# Ranking minibinder variants against a restriction enzyme domain

The target is the type I restriction enzyme R protein N-terminal domain-containing protein from Virgibacillus.

Target sequence: MTKVRYEVDFAKYQSEVELINARNSVEVGLYFIVELLIRGTLSEEYNVINVSSRRKWSGDDYPRYISGAGFPDLLILHKDKPDPCATVEVKYLPFKNDLGETIDEQEQLKEHIKKFNTVVYTNCLEWRIYHKEISNPITVKLGRYHTEEIEWFDASNWERLITQLEGLF

Starting binder sequence: QKRQRLHNMLAEFLDRAAKYEPYYQKHKAYMQYLKKGGKASKASKELYDFTEEDKRKYDELEELYEDFFDRYIASN

Folding the sequences together gives this model.
Amino acid sequence: MTKVRYEVDFAKYQSEVELINARNSVEVGLYFIVELLIRGTLSEEYNVINVSSRRKWSGDDYPRYISGAGFPDLLILHKDKPDPCATVEVKYLPFKNDLGETIDEQEQLKEHIKKFNTVVYTNCLEWRIYHKEISNPITVKLGRYHTEEIEWFDASNWERLITQLEGLF
Amino acid sequence: QKRQRLHNMLAEFLDRAAKYEPYYQKHKAYMQYLKKGGKASKASKELYDFTEEDKRKYDELEELYEDFFDRYIASN
Repeated sequence: MTKVRYEVDFAKYQSEVELINARNSVEVGLYFIVELLIRGTLSEEYNVINVSSRRKWSGDDYPRYISGAGFPDLLILHKDKPDPCATVEVKYLPFKNDLGETIDEQEQLKEHIKKFNTVVYTNCLEWRIYHKEISNPITVKLGRYHTEEIEWFDASNWERLITQLEGLF
Repeated sequence: QKRQRLHNMLAEFLDRAAKYEPYYQKHKAYMQYLKKGGKASKASKELYDFTEEDKRKYDELEELYEDFFDRYIASN
């Protein structure tokens, strides 16, 4: 039975991100949109786990899902593999600051890249895809925060992001 | 129509989830302590002010998230 899938559409994504921005201080809202988009771009053999909802992980030792910086925000798993294929880091505060500006954030990212090899890093306006063996991440900017509003860039940037996510593996 | 329905569902989720944000942040902080090698104990829970209510509220948020996520996908 084919699963119902998230419709991958830029106008809808814009509306969703703008709504989360208007609801300030609800961090899980960003995780919601990021999880939806990634599930909508990956084939059905992949699953996404939001580790912020990890009560069943509490008290257990899951060394496969942890790096030197702790657990990532989301894990991307393949049905047939025990190890995560990638992790996702969602930065809530980047609406106010550039992505990856603090030393602590850089150290977290470095540890996740070291452990998981492929790391998606995003604030929903900018997406970066890191690979351990590639010095520069793939960077796609969908828009910027300007004068209390989001200025969205051309839809070609969105199409580039979708192509990258579809080809993530 | 469909996009307005999805917009309204997201808005409802965010409105209902907002009251859990302090519990979410406390849960996240305590879990990060445990993930870095900390031990669960009465002392560590007191240090992080992590109570049974905090855990219960986080569990409620997790259920809320999963419920709305499934409904949002199904309506998409």

All structures and changes in binding described here are computed predictions, not measurements.

## Round 1: L10E and E62Y

In the binder's first helix, L10 lies against target E16, L19 and F32. In its third helix, E62 rests on target S53 and R55.

The double mutant's engagement with the target is predicted to fade, so the starting design remains the current lead. E10 still reaches target L19 and F32 but brings a negative charge close to E16, while Y62 keeps only target S53. A carboxylate probably suits this partly hydrophobic, partly acidic site poorly, though either mutation could be responsible.

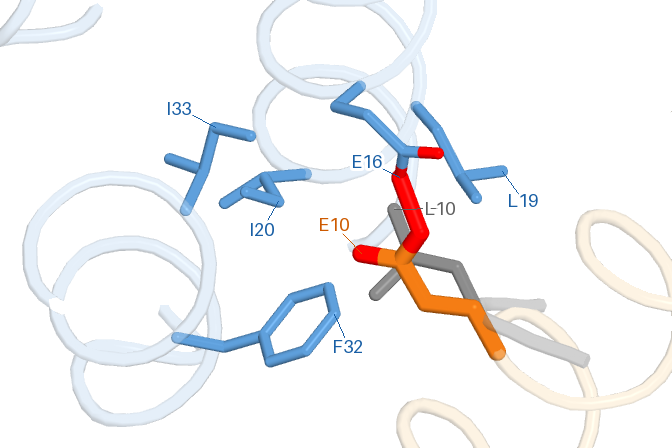
Binder L10E is shown with the old side chain in gray, the new one in orange, and target residues including E16, L19 and F32 in blue. The close-ups each come from a single predicted structure, whose polar contacts are dashed; the text follows the consensus of the predictions, so the two can differ.

## Round 2: K28R and F68L

Binder K28, in helix 1, forms a salt bridge with target E27. Binder F68, in helix 3, contacts target F32.

Swapping in K28R and F68L is predicted to weaken binding, and both are dropped. R28 keeps the bridge and adds bonds to target D73 and Y31, but approaches the target's positive K91. L68 still meets target F32, while binder Y72 loses its hydrogen bond to target E16. Repulsion, the missing ring or that lost bond may outweigh the gains.

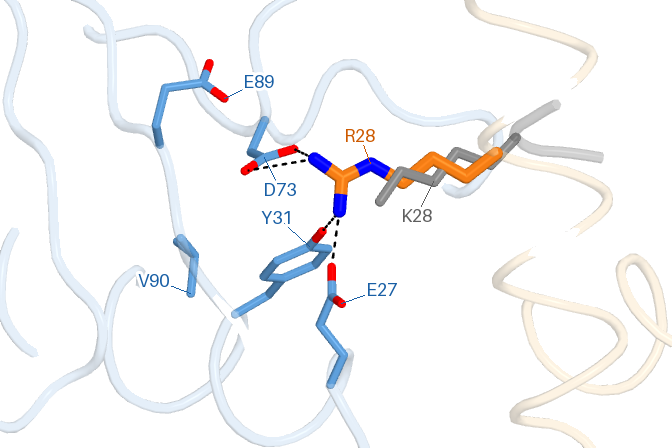
Binder K28R is shown with target E27, Y31 and D73.

## Round 3: K35L and N76Q

Binder K35, in helix 1, leans on target F71. The binder's last residue, N76, touches target Y6 and hydrogen-bonds to target K12 and the R5 backbone.

For predicted binding, the pair is beneficial, and this variant becomes the current lead. L35 retains target F71, Q76 only brushes its surroundings, and binder Y72 gains a hydrogen bond to target K12. Leucine may suit an aromatic neighbor better than lysine does, but the contacts do not clearly explain the gain.

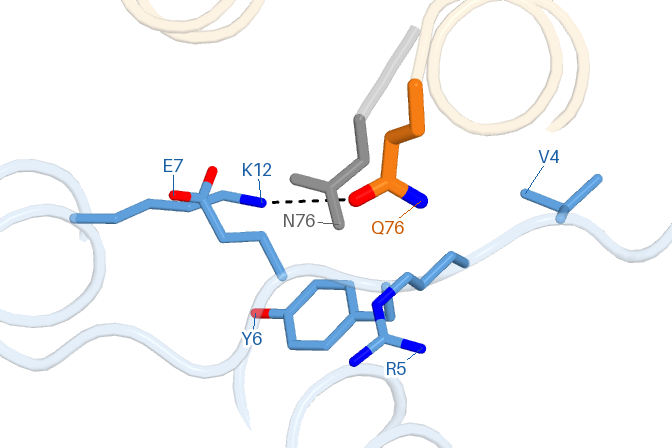
Binder N76Q is shown with target R5, Y6, E7 and K12.

## Round 4: A11R and Y58W

Binder A11, in helix 1, sits against target L19. Binder Y58, in helix 3, hydrogen-bonds to the backbone of target S53.

Carrying A11R and Y58W, the binder is predicted to be weaker than the current lead, which stays in place. R11 touches target L19 and R23, bringing positive charges together, and W58 shifts to target S52, bonding to its backbone. Repulsion between the arginines is a plausible cause, although the bulkier tryptophan may contribute.

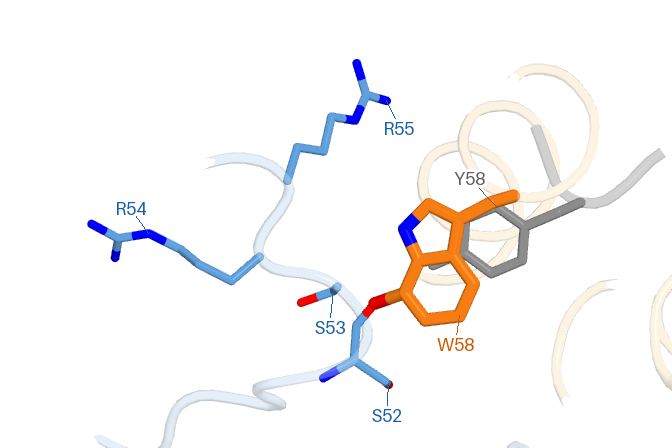
Binder Y58W is shown with target S52, S53, R54 and R55.

## Round 5: L6V and Y72R

Binder L6, in helix 1, makes no lasting target contact. Binder Y72, in helix 3, covers target F32 and L36 and hydrogen-bonds to target K12 and E16.

In the predicted ranking, this pair underperforms the current lead and is set aside. V6 merely grazes target E16. R72 contacts target Y6, F32 and L36 and forms a salt bridge with E16, but sits near the target's positive K12. The new bridge may not repay that repulsion and the loss of the ring.

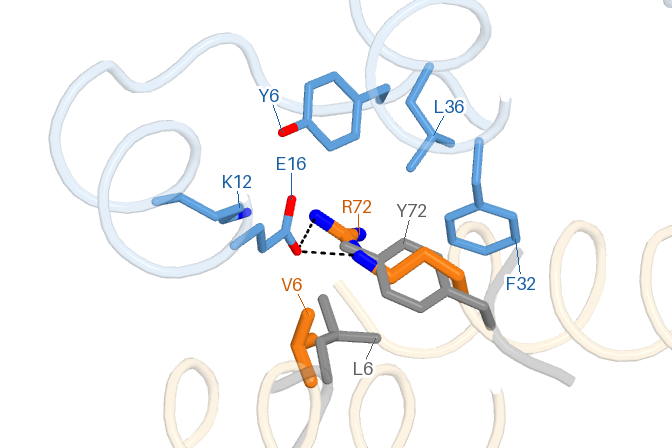
Binder Y72R and L6V are shown with target Y6, K12, E16, F32 and L36.

## Round 6: F13D and L35V

Both binder positions lie in helix 1, where F13 contacts target V28 and L35 contacts target F71.

The pair is likely a major setback, and neither mutation is kept. The variant cannot be placed reliably on the target, so its contacts are unknown. Putting a charged aspartate beside hydrophobic target V28 seems more disruptive than shortening a leucine, but this round cannot separate the two.

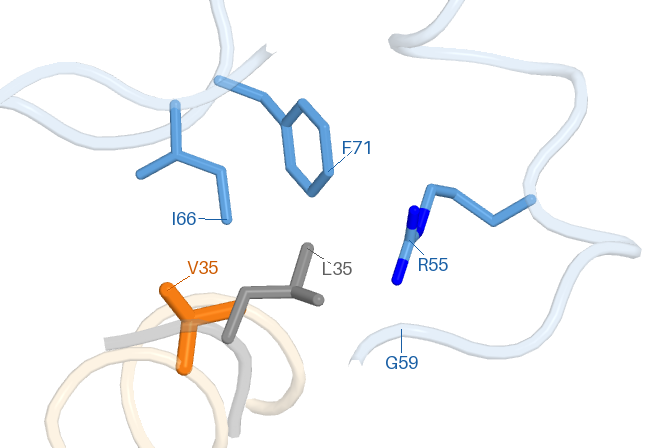
Binder L35V, laid onto the earlier design's pose, is shown with target R55, I66 and F71.

## Round 7: Q32G

Binder Q32, in helix 1, only skims target G70 and F71.

The Q32G variant's engagement with the target is expected to remain steady, and the current lead keeps its glutamine. G32 has no persistent target contact. Elsewhere, binder E21 gains contact with target V26, and binder Y72 loses its bond to target K12. The glutamine side chain appears to contribute little.

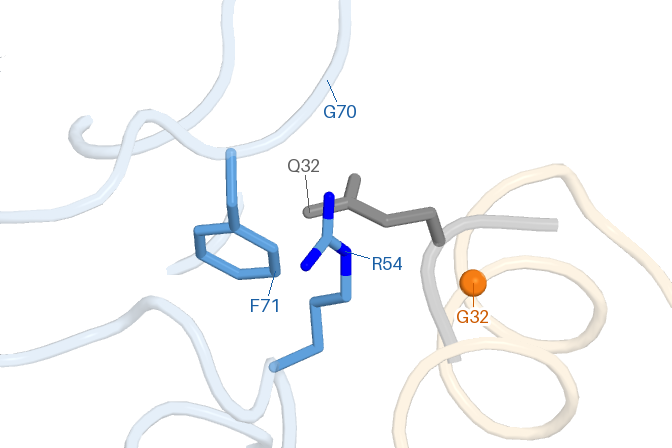
Binder Q32G is shown with target R54, G70 and F71.

## Round 8: Y72F

This mutation removes only the hydroxyl from binder Y72, which hydrogen-bonds to target K12 and E16 while its ring rests on target F32 and L36.

Swapping in Y72F is expected to leave a far weaker binder, so tyrosine stays. F72 touches target Y6 and L36, without the hydrogen bonds or the contact with target F32. Binder L6 picks up contacts nearby, while binder R3 loses a salt bridge to target E7. The hydroxyl seems to anchor this end of the helix, which fits the milder loss in round 5, where arginine still engages target E16.

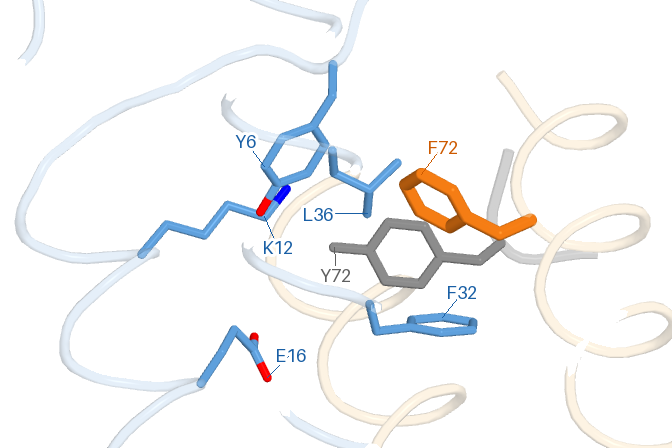
Binder Y72F is shown with target Y6, K12, E16, F32 and L36.

## Round 9: A17L and Q25L

In the binder's helix 1, A17 lightly touches target V26, and Q25 hydrogen-bonds to target E27.

As far as predicted binding goes, the pair is neutral, and the current lead is unchanged. L17 reaches target V28, binder F13 moves from target V28 to F32, and L25 loses touch with the target. Added hydrophobic contact may offset lost hydrogen bonding, or neither change may matter much.

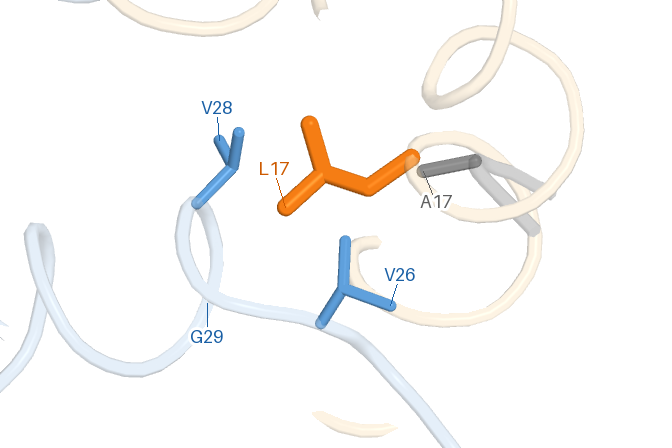
Binder A17L is shown with target V26, V28 and G29.

## Round 10: D15Y and K28Y

Both binder residues belong to helix 1. D15 forms a salt bridge with target R23, while K28, in the current lead, bridges to target E27 and D73 and hydrogen-bonds to target Y31.

Carrying both tyrosines, the binder is predicted to be much weaker than the current lead, and the pair is discarded. Y15 makes no stable contact, and Y28 only grazes target S52, F71 and D73. Neutral rings apparently cannot replace these charge pairs, though each position's share of the loss is unknown.

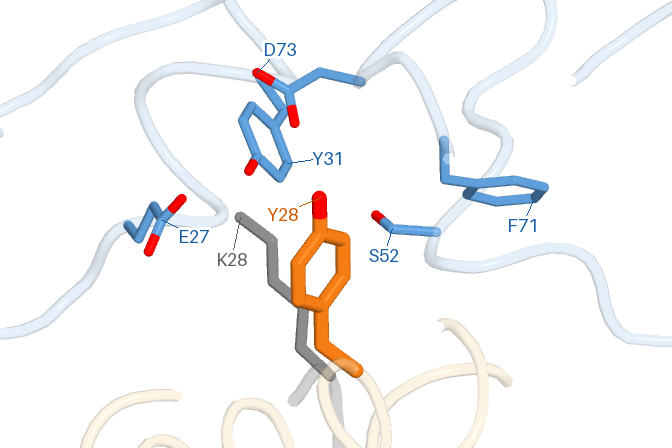
Binder K28Y is shown with target E27, Y31, S52, F71 and D73.

## Round 11: L14W and Y24M

In the binder's helix 1, L14 nestles among target L19, I20, R23 and V26. Farther along, Y24 contacts target E27, V28, Y31, S52 and S53, hydrogen-bonding to S52.

This pair is computed to underperform the current lead by a wide margin and is not retained. No dependable bound arrangement emerges. Tryptophan may be too large for the leucine's enclosed site, and methionine gives up a broad aromatic surface, but both explanations are conjecture.

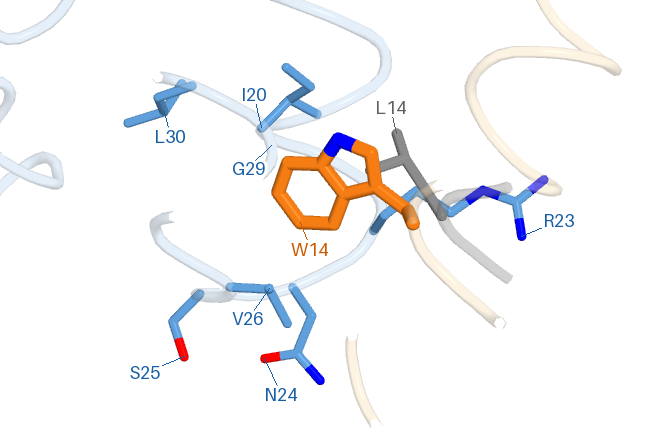
Binder L14W is shown with target I20, R23 and V26.

## Round 12: H7L

Binder H7, in helix 1, hydrogen-bonds to target S15 and touches target L19.

H7L is likely an improvement and joins the current lead. L7 settles against target S15 and E16. Elsewhere, binder F13 gains contact with target F32, and binder Y65 bonds to the backbone of target Y31 and F32. Leucine may fit this helical surface better than histidine. Binder Y72 again loses its bond to target K12, suggesting that target E16 is its more important partner.

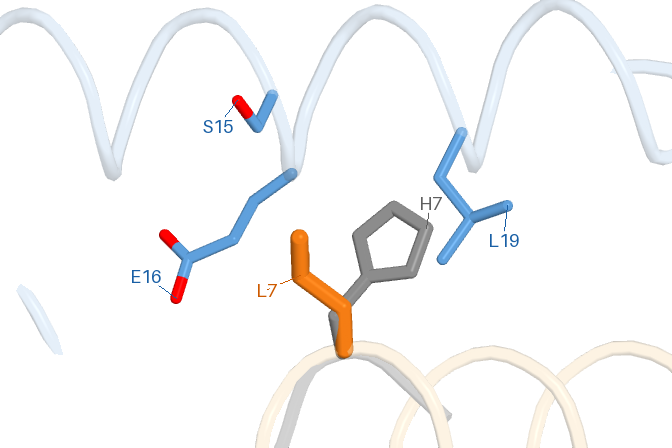
Binder H7L is shown with target S15, E16 and L19.

## Round 13: Y24F and L35G

Binder Y24 now lies against target E27 and V28 and hydrogen-bonds to target Y31. Binder L35 still rests on target F71.

This variant's engagement with the target is predicted to intensify, making it the current lead. F24 keeps target E27 and V28 and meets Y31 through nonpolar contact, while G35 only skims the target loop around F71. Binder H27 and K36 gain contacts with target S52 and A69, respectively. The smaller side chains may let the helix sit closer, although neither mutation can be credited alone.

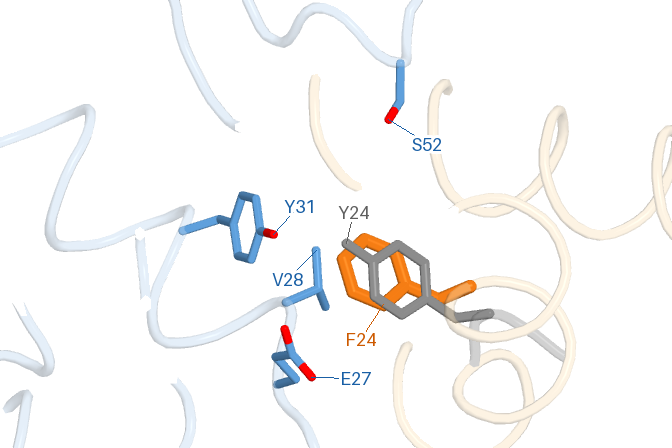
Binder Y24F is shown with target E27, V28, Y31 and S52.

## Round 14: F24R and F69S

Binder F24 contacts target E27, V28 and Y31. In helix 3, binder F69 spans target F32, E35, L36 and R39.

Swapping in F24R and F69S is predicted to give a weaker binder, so both phenylalanines stay. R24 forms a salt bridge with target E27 but loses V28 and Y31, and S69 reaches only target F32. Binder L10 and F13 also part from target F32. Reduced hydrophobic coverage is the likely cost.

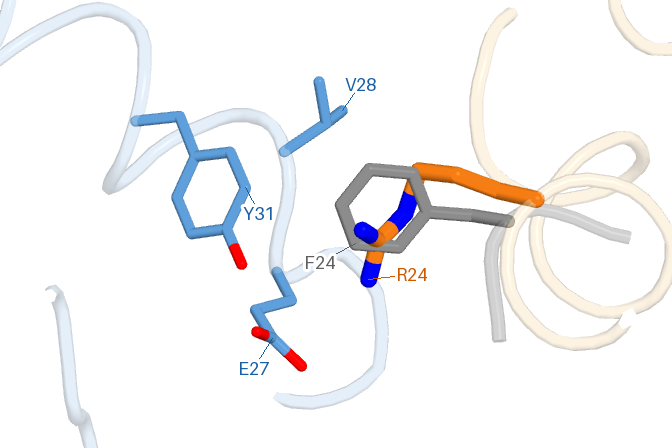
Binder F24R is shown with target E27, V28 and Y31.

## Round 15: Y65R

Binder Y65, in helix 3, lies against target V28, Y31 and F32. It hydrogen-bonds to target E35 and to the backbone of Y31 and F32.

For modelled binding, Y65R is detrimental, and the current lead stands. R65 forms a salt bridge with target E35 and a hydrogen bond with target S53, but the ring's contacts vanish, and binder L10 and F13 lose target F32. Tyrosine probably suits this site because it supplies both nonpolar surface and hydrogen bonding.

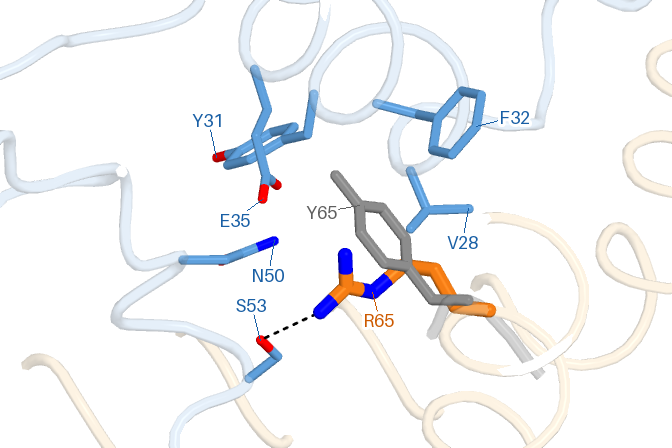
Binder Y65R is shown with target V28, Y31, F32, E35 and S53.

## Round 16: F24R

Here F24R stands alone, replacing the binder ring that rests on target E27, V28 and Y31.

Carrying F24R, the binder is expected to be weaker than the current lead, and the mutation is dropped. R24 again bridges to target E27 while losing V28 and Y31, and binder Y65 loses its bonds to the target backbone. The charge pair apparently cannot repay the lost ring contacts. Because F24R is unfavorable by itself, round 14 does not establish the cost of F69S.

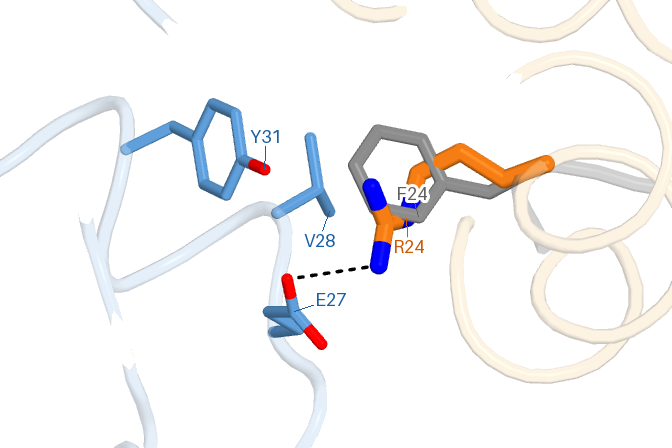
The single binder mutation F24R is shown with target E27, V28 and Y31.

## The final design

The best design overall is the round 13 variant, which differs from the start by H7L, Y24F, K35G and N76Q. It ranks far above the start in predicted binding, and its interface is modelled with confidence.

Final binder sequence: QKRQRLLNMLAEFLDRAAKYEPYFQKHKAYMQYLGKGGKASKASKELYDFTEEDKRKYDELEELYEDFFDRYIASQ

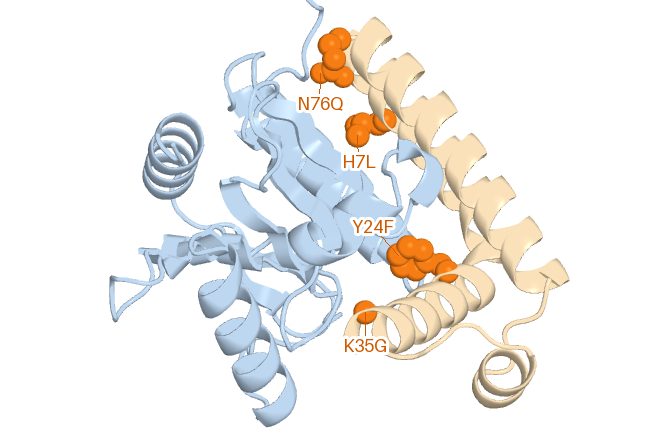
The final complex is shown with the target in pale blue, the binder in pale orange and the side chains that differ from the start as orange spheres.

## What this target wants from a binder

The predictions favor a hydrophobic face covering target L19, V28, Y31, F32 and L36. On the binder, helix 1 supplies leucines at 7, 10 and 14 and phenylalanines at 13 and 24, while helix 3 adds F68 and F69. Tyrosine is favored at binder positions 65 and 72, where a ring covers nonpolar surface and a hydroxyl reaches target E35 or E16, respectively. Single mutations support the choices at 7, 24, 65 and 72; the others rest on paired mutations and modelled contacts.

Around this face, the predictions favor complementary charges, with binder D15 opposite target R23 and binder K28 opposite target E27. Binder positions 32 and 35 appear to tolerate glycine.

The changes to avoid, by these predictions, are charges within the hydrophobic face, like charges near target K12, E16 or R23, and possibly extra bulk at binder position 14. Trading an aromatic ring for arginine is disfavored at binder positions 24 and 65, and probably 72, even though a salt bridge forms each time.